The target is a dTTP/UTP pyrophosphatase from Tissierellia. Its binding site combines a strand and adjoining loop, whose backbone is open to hydrogen bonding, with helices that present leucine, tyrosine and charged side chains.

Target sequence: MIILGSSSPRRKDILDMMGVKFKVVKPIVDEDSIRAKFDIKNGNDKCELVKELSYSKLKSIEKDFSSDTILCADTLVFLGNEALGKPKDHEDAKRMLRELLGKTHEVITGFSIKRDGEVRTISVETKVKFRESSELISRLIEEYVESGESDGKAGAYGIQDSGALFVDSIDGDYYNVVGLPIDAVLGVLK

Starting minibinder, 63 residues: SEFEVLQEIIEKIEELIRAGEVVYAEIPIRRIPDGDNTVVYFIVKMKLSDGGRGLYVIPVTFN

Predicted structure:
């Protein structure tokens, strides 16, 4: 039995697919305060930020589950050194999606696992190339955002749903983009 | 035709399997109307030999 310190339905779905038994616990972390301490200048800064976010989530719940295996994670989308969070409304979602067109952005997941009293924290990066702008893609963006599929997702899209239509290719791991890098997680849990 | 495009994608995947780079692939398809045409998206999801999972999305327009 694993304690999943994440409210993400996508991470729940990934663990279900992996055949892992788990219990969901909501971490209590001021993510904005943590992000404010980071001045993102390079790739190492991005990795350290996501690692700190995942680690802080684990620390927030570990005392209540001292004998359990705990898994926490955080996923951020970066265009250059700019972190793209969850859109605040549909116009913000369209803005984000249009900004990503024709460019390669980074999706970085940090995960922290506590097992047998020890904590491991690892980051995994995947590069995602979006399609060039076109009349069709512009229509698809409007339909995607108006459907609500962009709601609550960093960068305003999910690769596991209709957001795949905006993608040209990835360099890395599909499930890392969804929210949890399966093979890396399994490597720590073994 | 859609079938011919799919066969070309499968042939490329088979080359990658023979080269030891890909273990297997799935190719979900989405069909999106665009005026009098249909854009068919071949969503190529690959399990890579190094443990990762790759993705290529290939749109093709049919009249």
């Amino acid at each position: 039995m694993i304690i999943l310190g994440s409210s993400s339905p996508r991470r729940k779905d990934i663990l279900d697919m992996m055949g892992v038994k788990f219990k969901v616990v909501k971490p209590i972390v001021d993510e904005d305060s943590i992000r404010a301490k980071f001045d993102i200048k390079n790739g190492n800064d991005k990795c350290e930020l996501v690692k700190e976010l995942s680690y802080s989530k684990l620390k927030s719940i570990e005392k209540d589950f001292s004998s359990d295996t705990i898994l926490c994670a955080d996923t951020l989308v970066f265009l250059g050194n700019e972190a793209l969070g969850k859109p605040k409304d549909h116009e913000d979602a369209k803005r984000m999606l249009r900004e990503l067109l024709g460019k390669t952005h980074e999706v970085i997941t940090g995960f922290s696992i506590k097992r047998d009293g020890e904590v491991r924290t690892i980051s995994v990066e995947t590069k995602v190339k979006f399609r060039e702008s076109s009349e069709l893609i512009s229509r698809l963006i409007e339909e995607y955002v108006e459907s609500g599929e962009s709601d609550g997702k960093a960068g305003a899209y999910g690769i596991q749903d209709s957001g795949a239509l905006f993608v040209d290719s990835i360099d890395g791991d599909y499930y890392n983009v969804v929210g949890l890098p399966i093979d890396a997680v399994l490597g720590v849990l073994k | 035709s859609e079938f011919e495009v799919l066969q070309e994608i499968i042939e490329k995947i088979e080359e990658l399997i023979r080269a030891g780079e890909v273990v297997y692939a799935e190719i979900p398809i989405r069909r999106i109307p665009d005026g009098d045409n249909t854009v068919v998206y071949f969503i190529v999801k690959m399990k890579l030999s190094d443990g990762g999972r790759g993705l290529y999305v290939i749109p093709v327009t049919f009249n």

All structures and binding outcomes here are computed predictions, and none has been checked by experiment.

In the starting design, the binder's fourth strand pairs backbone to backbone with target Asp168, Ile170 and Tyr174, while its second and third strands lie against target Leu136 and Leu165. Each variant carries one mutation and is compared with its parent, the best design up to that point.

## Variant 1: P59R

In predicted binding, is P59R an improvement or a regression from the parent?

It is a large regression, and the parent stays. Binder Pro59, on the fourth strand, rests against target Arg131. The variant cannot be placed reliably on the target, so its contacts are unknown. Arginine plausibly brings one positive charge too near another, and it also gives up proline's restraint on the backbone.

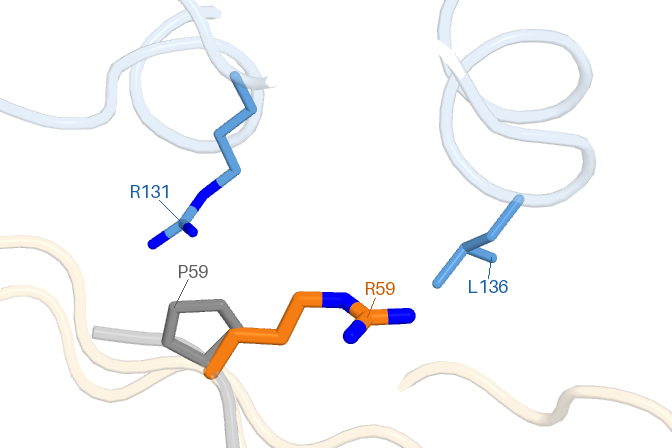
P59R beside target Arg131 and Leu136, with the old side chain in gray, the new one in orange and target residues in blue. The close-ups each come from a single predicted structure, whose polar contacts are dashed; the text goes by what most predictions agree on, which may be fewer bonds.

## Variant 2: D34E

Should D34E be expected to bind worse than the parent?

Yes, it is predicted to bind worse and is dropped. Binder Asp34, on the second strand, lies against target Leu136. Glutamate keeps the charge and adds a methylene group, which suggests that length or flexibility matters here. The variant has no dependable bound structure to confirm this.

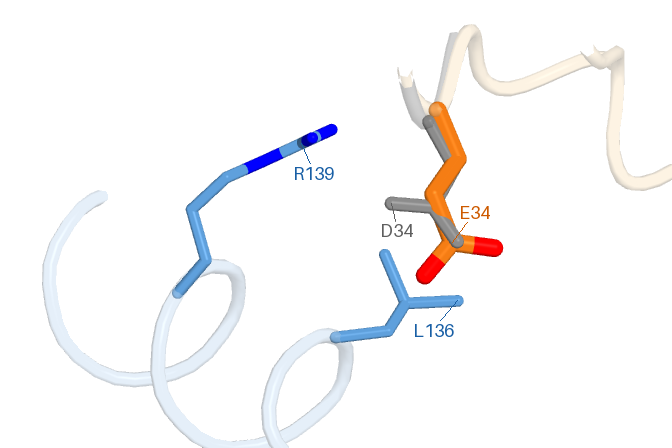
D34E with target Leu136 and Arg139.

## Variant 3: K47N

Is K47N predicted to bind the target more strongly?

No, its predicted binding is weaker, so lysine stays. Binder Lys47, on the third strand, forms a salt bridge with target Asp183. Asparagine is shorter and neutral and cannot form that ion pair. This may explain the loss, although the variant's placement is uncertain.

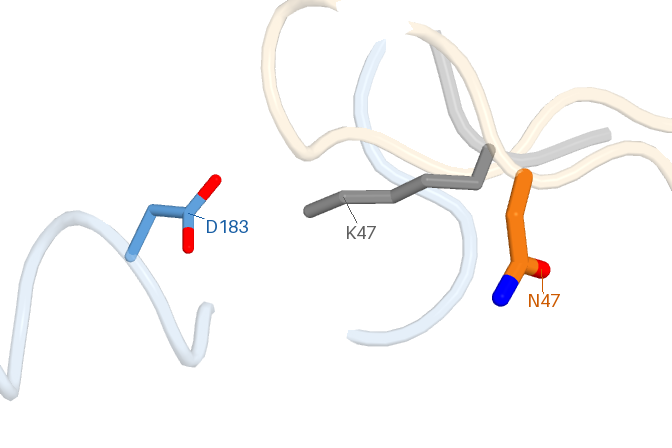
K47N with target Asp183.

## Variant 4: K47Q

Does K47Q improve on the parent's modelled binding or fall behind it?

It falls behind and is also set aside. Glutamine reaches farther than asparagine but offers target Asp183 no positive charge, and again no reliable complex emerges. Since both amides lose, this parent seems to benefit from lysine's charge, and possibly from its full length.

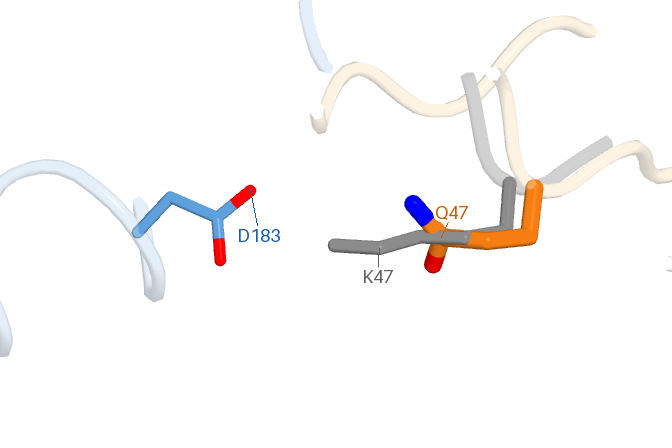
K47Q with target Asp183.

## Variant 5: V39F

Would V39F be expected to bind less well than the parent?

Yes, it is predicted to bind far worse, and valine is retained. Binder Val39, on the third strand, makes a nonpolar contact with target Leu136. Phenylalanine is also nonpolar but much larger, so crowding is a reasonable inference. Where the ring would sit is unresolved.

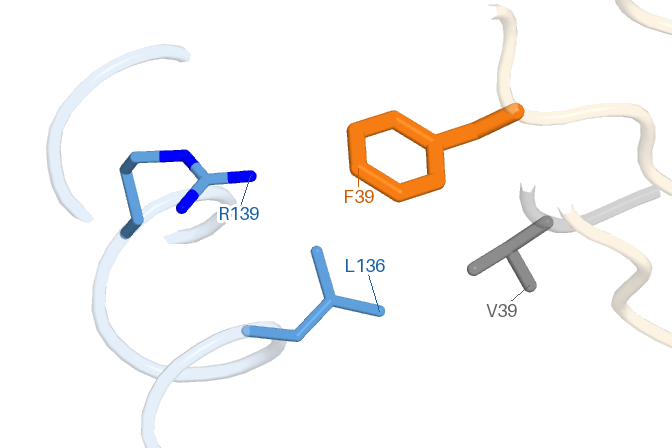
V39F with target Leu136 and Arg139.

## Variant 6: V57K

Does V57K strengthen predicted binding?

No, the prediction is far weaker, and the parent stands. Binder Val57, on the fourth strand, touches target Val167, while its backbone hydrogen-bonds to target Arg131 and to the backbone of Asp168. The variant finds no trustworthy binding position. A long, charged lysine probably suits this nonpolar contact poorly and may unsettle the strand pairing.

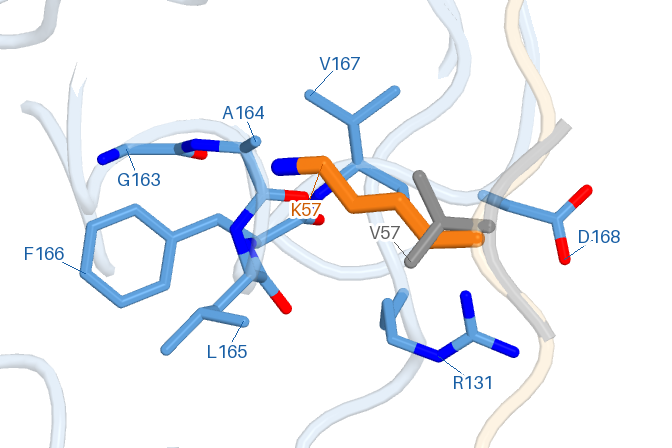
V57K laid onto the parent's pose, with target residues including Arg131, Leu165, Val167 and Asp168.

## Variant 7: G54A

Is G54A a gain or a loss for computed binding?

It is a loss, so glycine stays. Binder Gly54, on the fourth strand, only grazes target Ile170 and Gly172. Those light contacts do not explain the result, and the variant's own are uncertain. There may be too little room for a methyl group, or the strand may need a backbone shape that glycine adopts more easily.

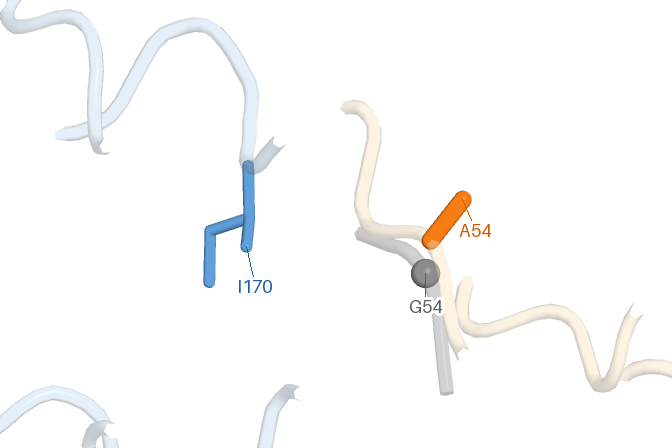
G54A with target Ile170.

## Variant 8: V57M

Should V57M bind worse than the parent, going by the prediction?

Yes, far worse, and it is discarded. Methionine could in principle keep binder Val57's nonpolar contact with target Val167, yet it gives no convincing bound arrangement. Charge alone therefore cannot explain both losses at this position. Lysine and methionine are both long and unbranched, which points to a need for valine's compact, beta-branched, strand-favoring shape.

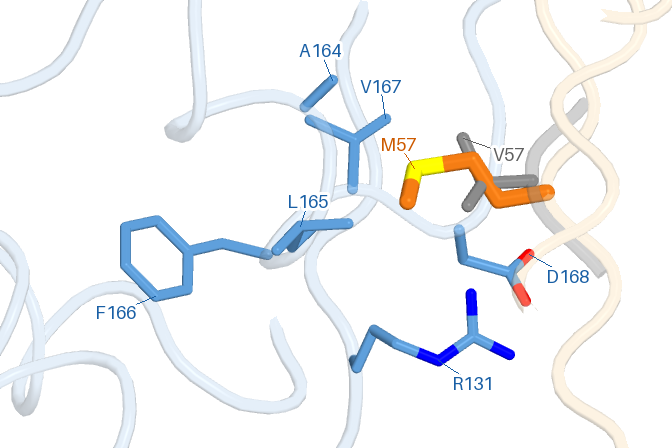
V57M laid onto the parent's pose, with target residues including Arg131, Val167 and Asp168.

## Variant 9: Y41F

Is Y41F predicted to bind more strongly than the parent?

Yes, it is, and it becomes the new parent. Binder Tyr41, on the third strand, leans on target Leu165, and phenylalanine keeps that contact. Only the hydroxyl group is removed. The unchanged contact does not account for the gain, but a purely nonpolar ring may sit more comfortably beside leucine than one whose hydroxyl needs water or a hydrogen-bond partner.

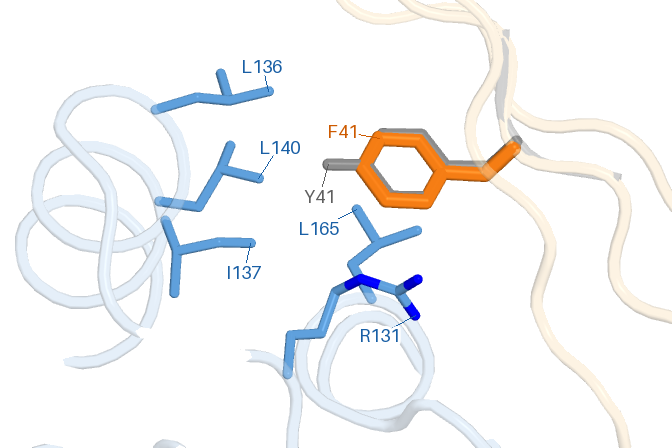
Y41F with target residues including Leu136, Leu140 and Leu165.

## Variant 10: G52R

For predicted binding, is G52R an improvement or a regression?

It is an improvement, and the parent becomes Y41F/G52R. Binder Gly52, on the fourth strand, hydrogen-bonds through its backbone to target Asp183, whereas Arg52 lies against target Gly172 in the loop. The salt bridge between binder Lys47 and target Asp183 also disappears, so that pair is dispensable in this setting despite the earlier losses at position 47. The new loop contact, or a backbone less flexible than glycine's, may outweigh what is lost.

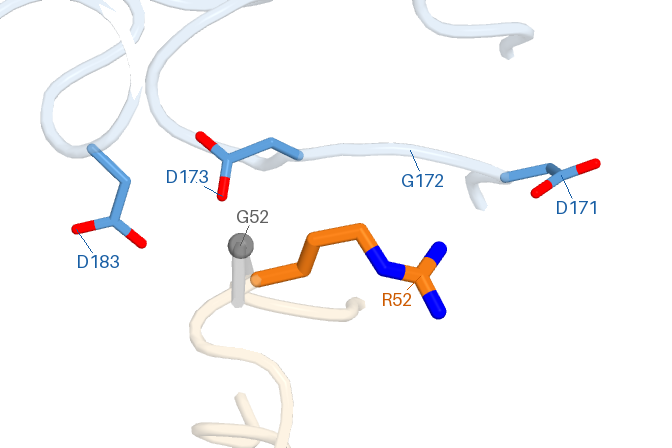
G52R with target Asp171, Gly172, Asp173 and Asp183.

## Variant 11: R53T

Is R53T expected to bind worse than the parent?

No, it is predicted to bind better, making Y41F/G52R/R53T the parent. Binder Arg53, on the fourth strand, touches target Tyr175, and its backbone hydrogen-bonds to target Asp173 and the backbone of Tyr174. Thr53 keeps all of this and also nestles against Tyr174. Next door, binder Arg52 trades its packing against target Gly172 for a hydrogen bond to that residue's backbone. Short, beta-branched threonine may steady the strand and fit the tyrosines more closely.

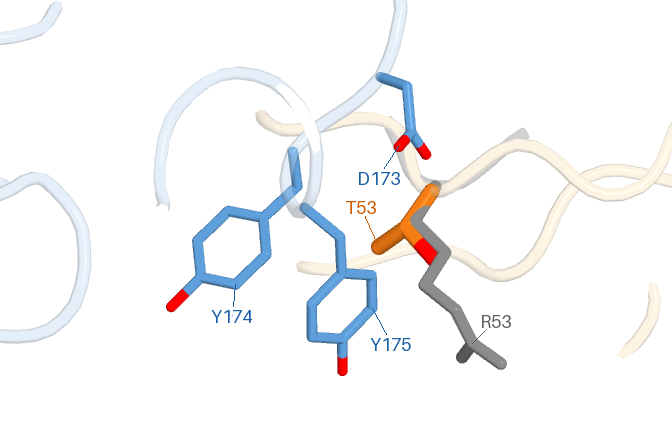
R53T with target Asp173, Tyr174 and Tyr175.

## Variant 12: F41I

Does F41I give stronger binding in the model?

No, modelled binding is far weaker, and phenylalanine stays. In the current parent, binder Phe41 touches both target Leu136 and Leu165. Isoleucine keeps only the Leu165 contact. It is hydrophobic and well suited to a strand, but apparently too short to span the two leucines.

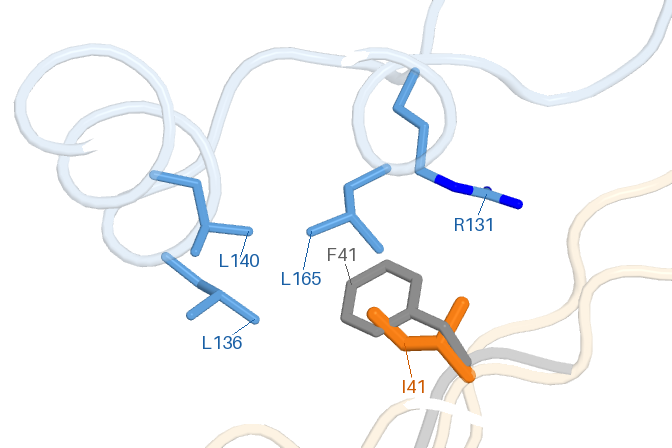
F41I with target Arg131, Leu136, Leu140 and Leu165.

## Variant 13: F41M

Is F41M a step forward or back in predicted binding?

It is a large step back, leaving the parent unchanged. Binder Met41 likewise holds on to target Leu165 and loses Leu136. Methionine is longer than isoleucine, so reach alone seems insufficient. Taken together, the four residues tried here suggest a preference for a broad, rigid aromatic ring, best without a polar tip.

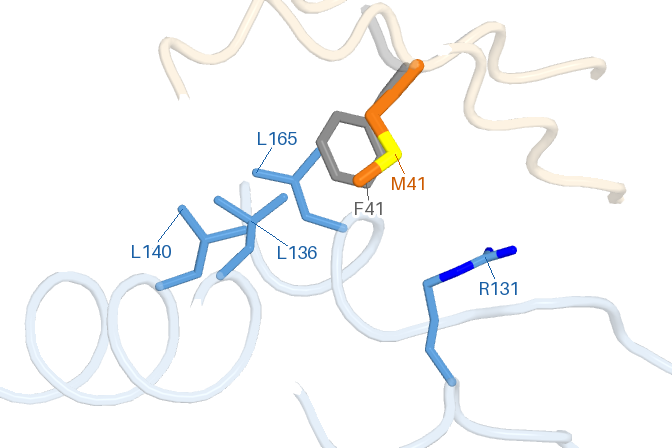
F41M with target Arg131, Leu136, Leu140 and Leu165.

## Variant 14: Y56H

Should Y56H be expected to weaken binding?

No, it is predicted to bind about as well as the parent, which is retained. Binder Tyr56, on the fourth strand, sits against target Ser169, and histidine does the same. This small polar neighbor appears to accept either ring, though the comparison says nothing about side chains without one.

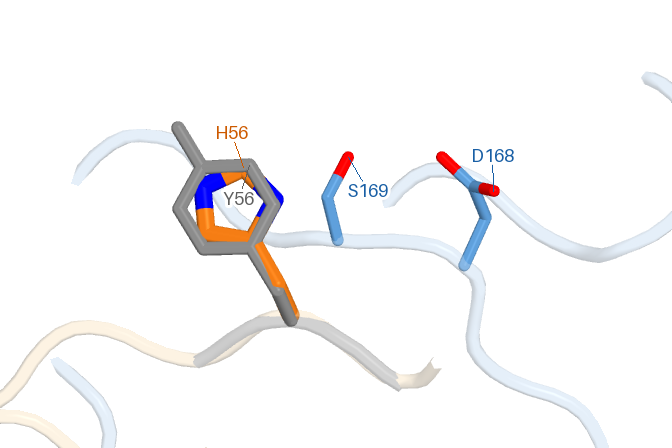
Y56H with target Asp168 and Ser169.

## Variant 15: R52L

Is R52L predicted to bind the target more tightly?

No, it appears comparable and is not carried forward. In the parent, binder Arg52 hydrogen-bonds to the backbone of target Gly172 and rests against Asp173. Leucine keeps the Asp173 contact without the hydrogen bond or the charge. Neither therefore seems essential, and the earlier gain over glycine more likely comes from having a side chain that meets the loop or restrains the backbone.

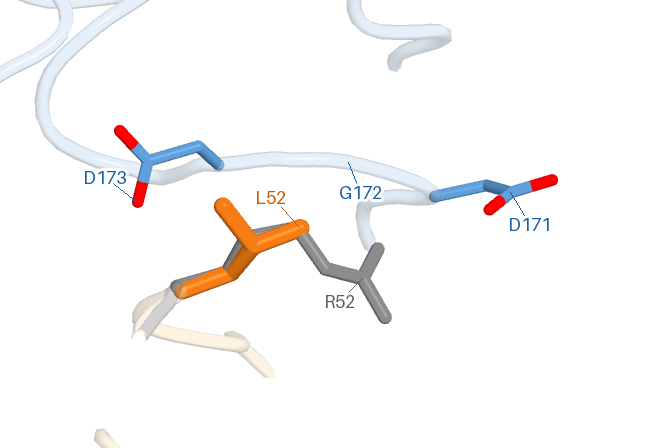
R52L with target Asp171, Gly172 and Asp173.

## The resulting design

The best design overall is Y41F/G52R/R53T. It is predicted to bind far better than the start, and its interface is modelled with confidence.

Final sequence: SEFEVLQEIIEKIEELIRAGEVVYAEIPIRRIPDGDNTVVFFIVKMKLSDGRTGLYVIPVTFN

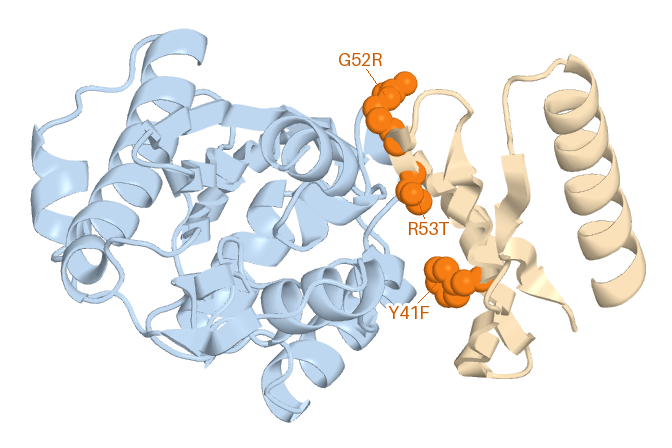
The whole final complex, with the target in pale blue, the binder in pale orange and the Y41F/G52R/R53T side chains as orange spheres.

## What this target wants

The predictions favor a binder strand that pairs with the target's backbone, joining binder Thr53 to target Tyr174, Leu55 to Ile170, and Val57 to Asp168. Compact, beta-branched side chains do best at binder positions 53 and 57, and glycine is preferred to alanine at 54. Binder Leu55, never varied, makes nonpolar contacts with target Ile159, Ile170 and Tyr174. There is more freedom at binder position 52, which accepts arginine or leucine, and at 56, which accepts tyrosine or histidine.

They also favor a closely fitted nonpolar surface over the target's helical leucines. Binder Phe41 spans target Leu136 and Leu165, the small Val39 meets Leu136, and the unvaried Ile32 covers Leu140 and Leu165.

The largest predicted penalties come from a bulky ring at binder position 39, isoleucine or methionine at 41, long flexible side chains at 57, and arginine in place of Pro59 beside target Arg131. Lengthening binder Asp34 or exchanging Lys47 for a neutral amide is also disfavored in the starting design, although the final one does without the Lys47 salt bridge.